# Reviewing a minibinder against an iron-sulfur cluster carrier protein

The target, an iron-sulfur cluster carrier protein from Halanaerobiales: MYKVEEGKIQLENGSISEGLIAIASGKGGVGKSTVTVNLAISLAKAGKKVGILDADIHGFSIPRIIGLKDEAKTKDNKTIIPPKSFNIKVISMGSFVDERNPVVWRAPLLSGALQQFMQDVEWGELDYLLLDLPPGTGDMALDIMQNLPHAEVLVVTTPQPTAVHVAGRIGKAAEKLDVDVLGVIENMSYFRCDDCGHKEYIFGQGGGKDLAKELNTDLLGQLPLDPIARQASDDGLPIVEAKKELEISKVYKKISETITSKNTEFDPNKKPISLQNGPACH

The starting binder, 65 residues long: MTKKERREKIRKMLRKANGDTNPEAVKEFLEWLKENPDVDVIDENIMLIYLGKGIVKELLKKVKR

The site centers on the target's Phe96 and Phe117, with Gln116 and Asp120 alongside and loops at residues 72–80 and 97–106 on the flanks. The binder lays helix 3 across it, while helix 1 and the following loop reach the target's Asp98 and Arg106. All structures and binding changes here are computed, and none is measured.

## The Asp120 contact and helix 1

The first mutant carries N45H in helix 3, where the binder's Asn45 touches the target's Phe117 and hydrogen-bonds to Asp120. Owing to this edit, the complex is predicted to strengthen, and the mutant becomes the baseline. Histidine keeps the hydrogen bond and also meets the target's Ile80, Phe96 and Gln116. Its ring probably fills more space while still giving the carboxylate a polar partner.

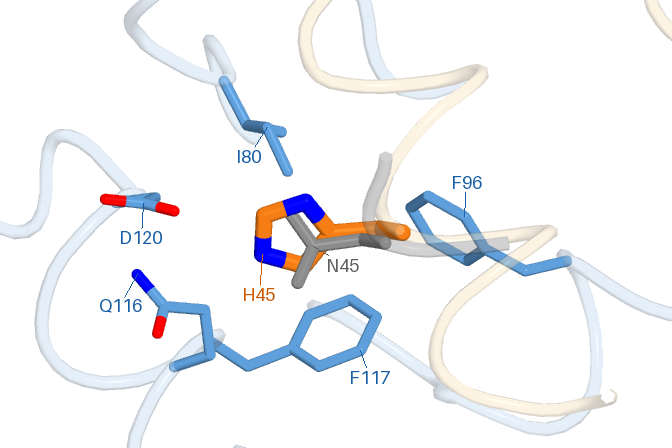
N45H beside Ile80, Phe96, Gln116, Phe117 and Asp120, with the old side chain gray, the new one orange and target residues blue. Throughout, dashed lines are the polar contacts of just the one model drawn; the text goes by what most predictions agree on, which may be fewer bonds.

R7K changes a helix 1 arginine that only grazes the target's Thr74. Against the target, it makes for a worse predicted binder and is dropped. Lysine finds no lasting contact, and the binder's Leu48 loses the target's Ala113. These small shifts do not clearly explain the decline.

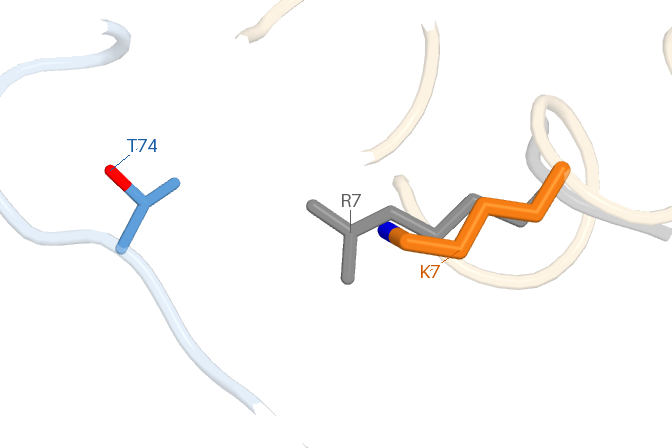
R7K near the target's Thr74.

## The junction of helices 3 and 4

L48I alters a helix 3 leucine resting against the target's Ala113 and Gln116. In our computational screen, it is predicted to leave binding about unchanged, so the baseline stays. Isoleucine touches the same residues, suggesting that either hydrophobic shape suits this spot.

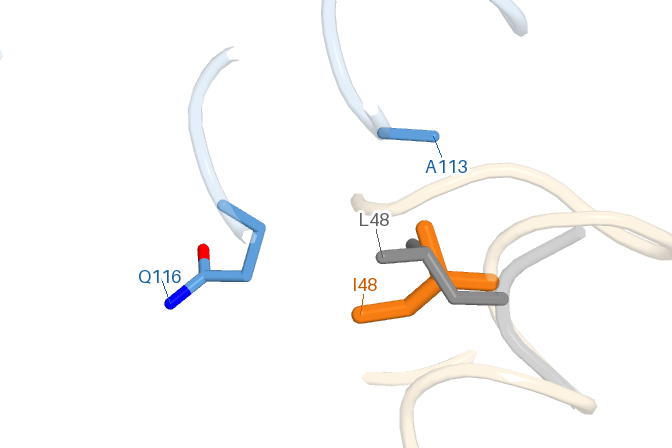
L48I against the target's Ala113 and Gln116.

The next mutant combines L48I with K53P and R65E. The binder's Lys53, in helix 4, brushes the target's Gln116, and the terminal Arg65 has no steady contact. With these edits, binding rises, per the model, and all three enter the baseline. Ile48 keeps leucine's partners, Pro53 settles against the target's Gly112, and Glu65 stays off the interface. Proline may stiffen the start of its helix, but the gain cannot be assigned to one edit.

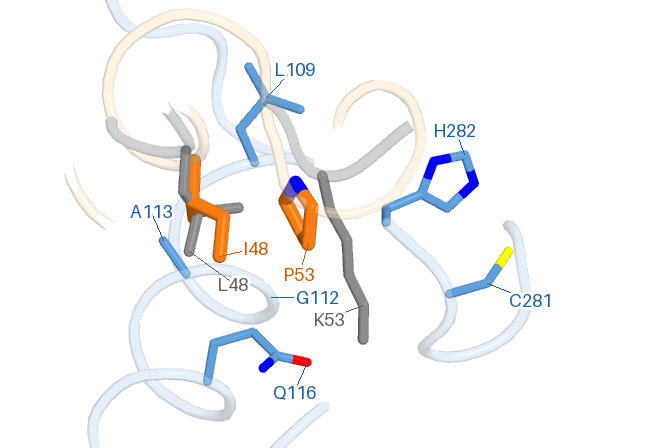
L48I and K53P near the target's Leu109, Gly112, Ala113 and Gln116.

P53D replaces that proline beside the target's Gly112. Checked in silico, it looks like a downgrade, and proline stays. Aspartate still touches Gly112, so the cost may come from losing proline's rigidity or placing a charge against a largely nonpolar patch.

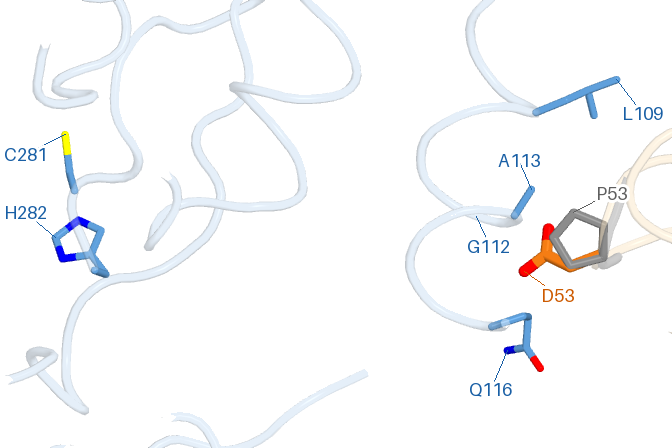
P53D near the target's Leu109, Gly112, Ala113 and Gln116.

## The central patch and its flanking loops

R15H, E35K and V41A come together. The binder's Arg15, in helix 1, forms a salt bridge with the target's Asp98 and touches Asn101, while Glu35 in helix 2 has no steady contact. Val41, in helix 3, meets the target's Thr74, residues 77–80 and Asp120. On this prediction, the edits would make binding little different, and none is kept.

His15 retains only Asn101, and Lys35 stays clear. Ala41 covers less surface but preserves the backbone hydrogen bond to the target's Asn77. A new salt bridge from the binder's Glu8 to the target's Arg100 may offset the losses.

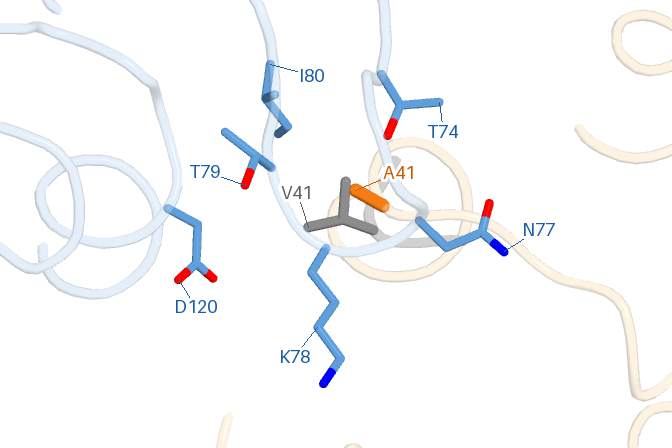
V41A beside the target's Thr74, Asn77, Lys78, Thr79, Ile80 and Asp120.

H45M replaces the binder histidine that, in the current baseline, hydrogen-bonds to the target's Asp120 and Gln116 backbone. Owing to this edit, the modelled complex weakens, and histidine stays. Methionine touches the same residues but makes neither bond, which suggests that filling the space is not enough.

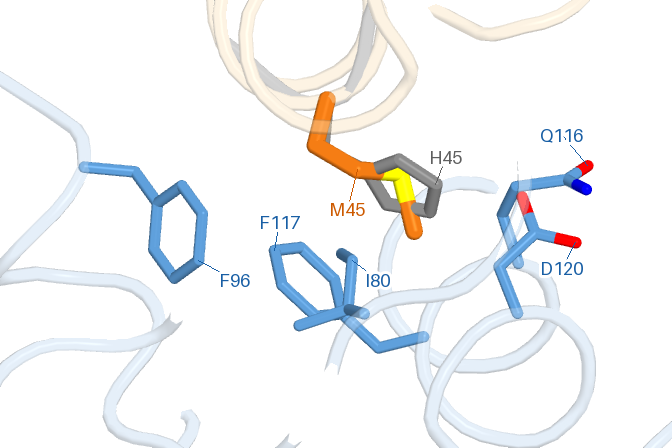
H45M among the target's Ile80, Phe96, Gln116, Phe117 and Asp120.

Another mutant combines E8Q, Y50Q and G52S. The binder's Glu8 has no steady contact, Tyr50 in helix 3 lies against the target's Val97 and Val103, and Gly52 in the next loop skims Leu109. Against the target, the set makes for a far worse predicted binder and is discarded. Gln8 remains unengaged, Ser52 presses on Leu109, and Gln50 trades both valines for a hydrogen bond to the target's Asn101. Lost aromatic cover is a plausible cause, as is lost glycine flexibility, but neither is isolated.

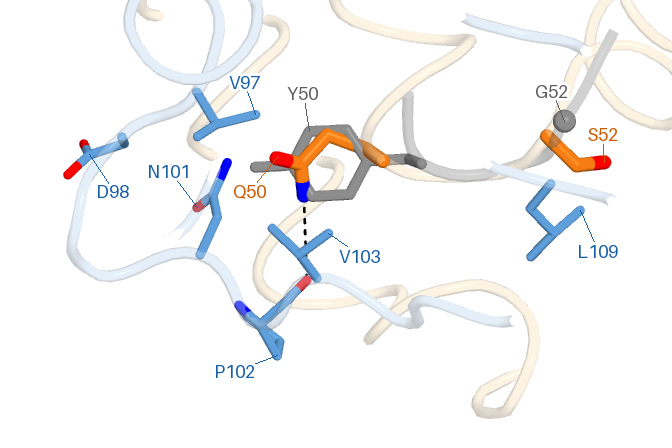
Y50Q and G52S near the target's Val97, Asn101, Val103 and Leu109.

H45I returns to the binder histidine between the target's phenylalanines and Asp120. The computation predicts much weaker binding, and the baseline stands. Isoleucine makes no hydrogen bonds and loses the target's Phe96 and Asp120 altogether. Branching close to the backbone probably adds a poor fit to the missing polarity.

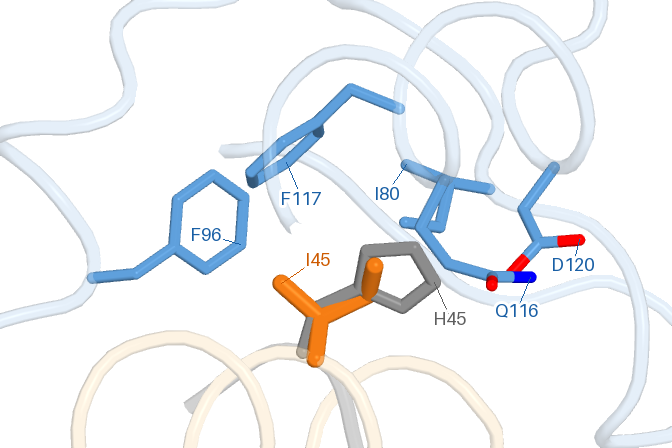
H45I among the target's Ile80, Phe96, Gln116, Phe117 and Asp120.

I46M changes a helix 3 isoleucine that sits against the target's Phe96. With it, binding drops, per the model, so isoleucine stays. Methionine still reaches Phe96, but the binder's Val41 and Ile42 lose the target's Asp120 and Thr74, respectively. The longer, more flexible chain may unsettle the helix's seating.

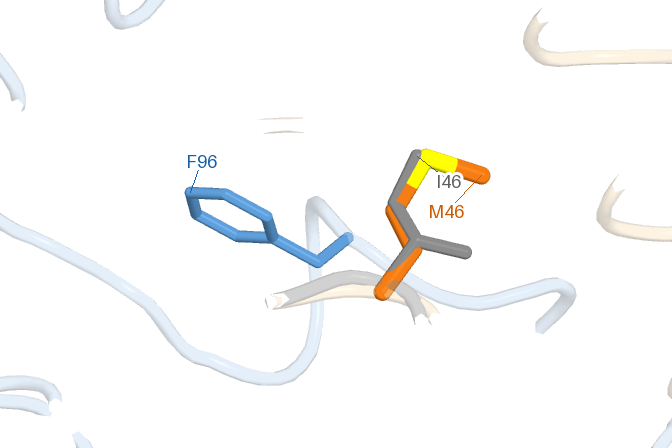
I46M against the target's Phe96.

H45L puts leucine in place of the binder histidine bonded to the target's Gln116 and Asp120. Checked in silico, it looks like a downgrade and is set aside. Leucine keeps the target's Ile80, Phe96, Gln116 and Phe117 but loses Asp120 and the hydrogen bonds. As with methionine and isoleucine, nonpolar contact apparently cannot replace them.

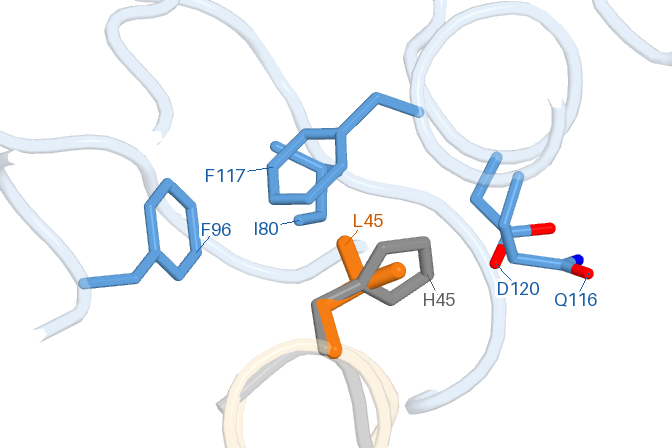
H45L among the target's Ile80, Phe96, Gln116, Phe117 and Asp120.

## The ends of helix 3 and the helix 1 contacts

L51K edits the last residue of helix 3, a leucine in only glancing contact with the target's Leu109. On this prediction, it would make binding far weaker, and it is dropped. The model cannot place the mutant reliably, so its contacts are unknown. Leucine may support the binder's own core, where a charge would be costly.

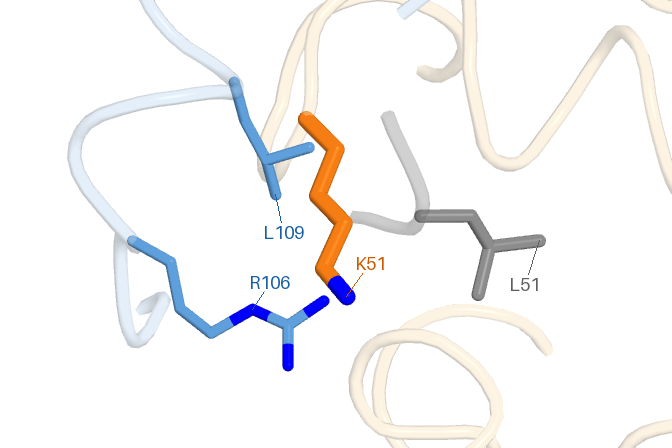
L51K laid onto the baseline's pose, near the target's Arg106 and Leu109.

R11H replaces a helix 1 arginine that hydrogen-bonds to the backbone of the target's Phe96 and touches Val97. Owing to this edit, the complex is expected to weaken, so arginine stays. Histidine touches the target's Val97 and Asp98 but loses the bond, probably for lack of reach.

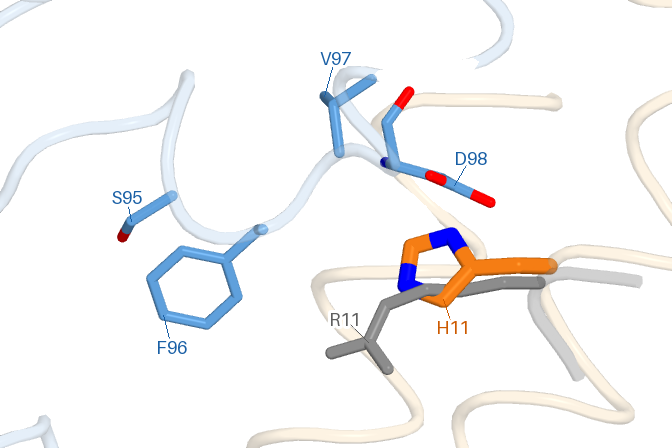
R11H near the target's Ser95, Phe96, Val97 and Asp98.

I42S changes an isoleucine early in helix 3 that nestles against the target's Lys73, Thr74 and Phe96. It makes for a far worse predicted binder and is not kept. Serine only skims the target's Thr74, Ile80 and Phe96. It likely leaves a hydrophobic gap, which a new hydrogen bond from the binder's Asp40 to Thr74 does not make up for.

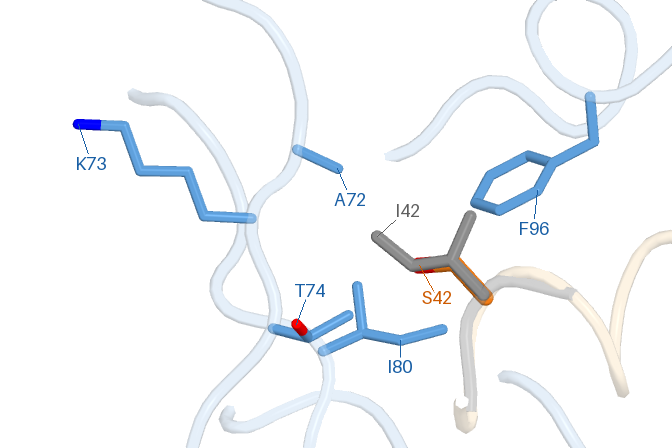
I42S near the target's Ala72, Lys73, Thr74, Ile80 and Phe96.

L51I revisits the binder leucine at the edge of the target's Leu109. The computation predicts essentially unchanged binding, and the baseline stays. Isoleucine makes the same faint contact. Set beside the lysine mutant, this suggests that hydrophobic character matters here more than exact shape.

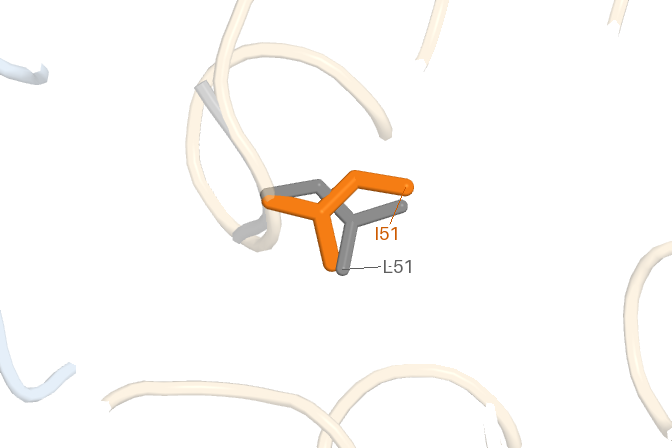
L51I, with no target residue close enough to be drawn.

R15H and V41A reappear with V39I. The binder's Arg15 pairs with the target's Asp98, Val41 lies along the Asn77 loop, and Val39, just before helix 3, has no steady contact. With these edits, binding holds about steady, per the model, and none is adopted. His15 exchanges the salt bridge for a hydrogen bond to the backbone of the target's Pro102. Ile39 brushes the target's Asn77, and Ala41 again keeps its backbone bond there, which may matter more than its side chain.

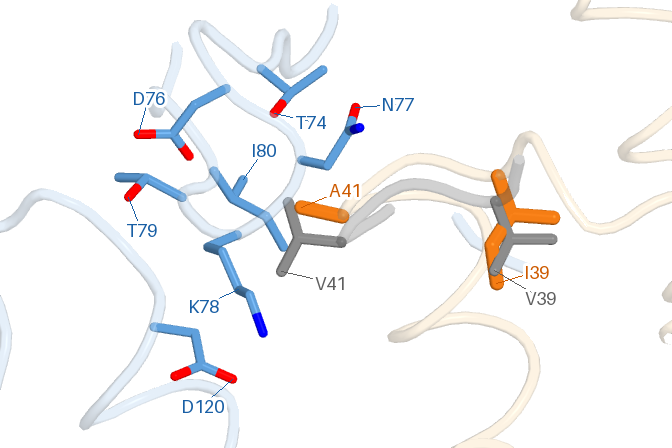
V41A and V39I near the target's Thr74, Asn77, Lys78, Thr79 and Ile80.

R11Y, V41N and P53L alter the binder residues that meet the target's Phe96 backbone, Asn77 loop and Gly112, respectively. Checked in silico, the combination looks like a large downgrade and is discarded. No dependable pose emerges, so contacts cannot explain the result. Earlier single edits at positions 11 and 53 also cost predicted binding, but the blame here cannot be divided.

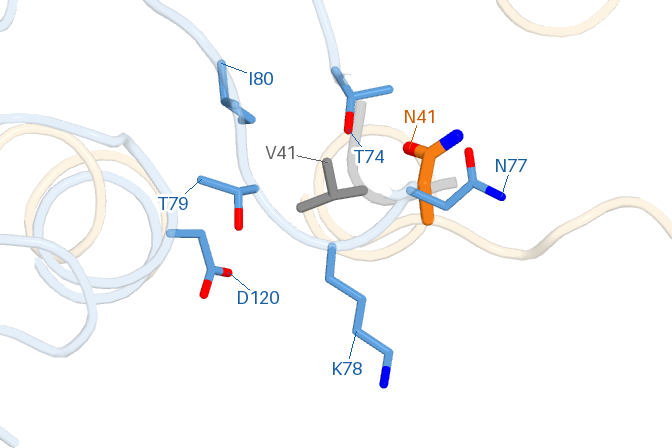
V41N laid onto the baseline's pose, near the target's Thr74, Asn77, Lys78, Thr79, Ile80 and Asp120.

## The assembled interface

The best design carries N45H, L48I, K53P and R65E. It is predicted to bind far better than the starting binder, with a confidently modelled interface.

Its sequence: MTKKERREKIRKMLRKANGDTNPEAVKEFLEWLKENPDVDVIDEHIMIIYLGPGIVKELLKKVKE

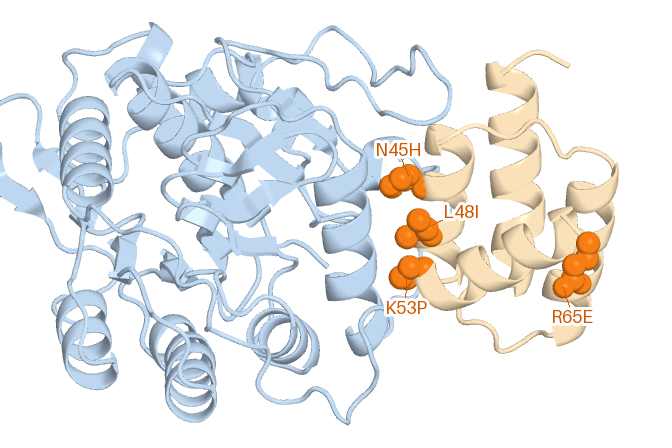
The final complex, with the target pale blue, the binder pale orange and side chains that differ from the start shown as orange spheres.

## What this target wants

The predictions favor a hydrophobic helix face over the target's Phe96 and Phe117, built from the binder's Ile42, Ile46 and Ile49, with His45 adding both ring contact and hydrogen bonds to the target's Asp120 and Gln116. Around this center, they favor the binder's Arg11 for reaching the Phe96 backbone, Arg7 over lysine, and Pro53 over aspartate. The binder's Tyr50, covering the target's Val97 and Val103, and Asp20, paired with Arg106, are reasonable to keep, though neither is tested alone.

Binder positions 48 and 51 accept leucine or isoleucine. His15 and Ala41 are tolerated in combined mutants that preserve the backbone bond to the target's Asn77. The predictions argue against nonpolar side chains at binder position 45, a small polar one at 42, methionine at 46 and lysine at 51, even though that last position hardly meets the target.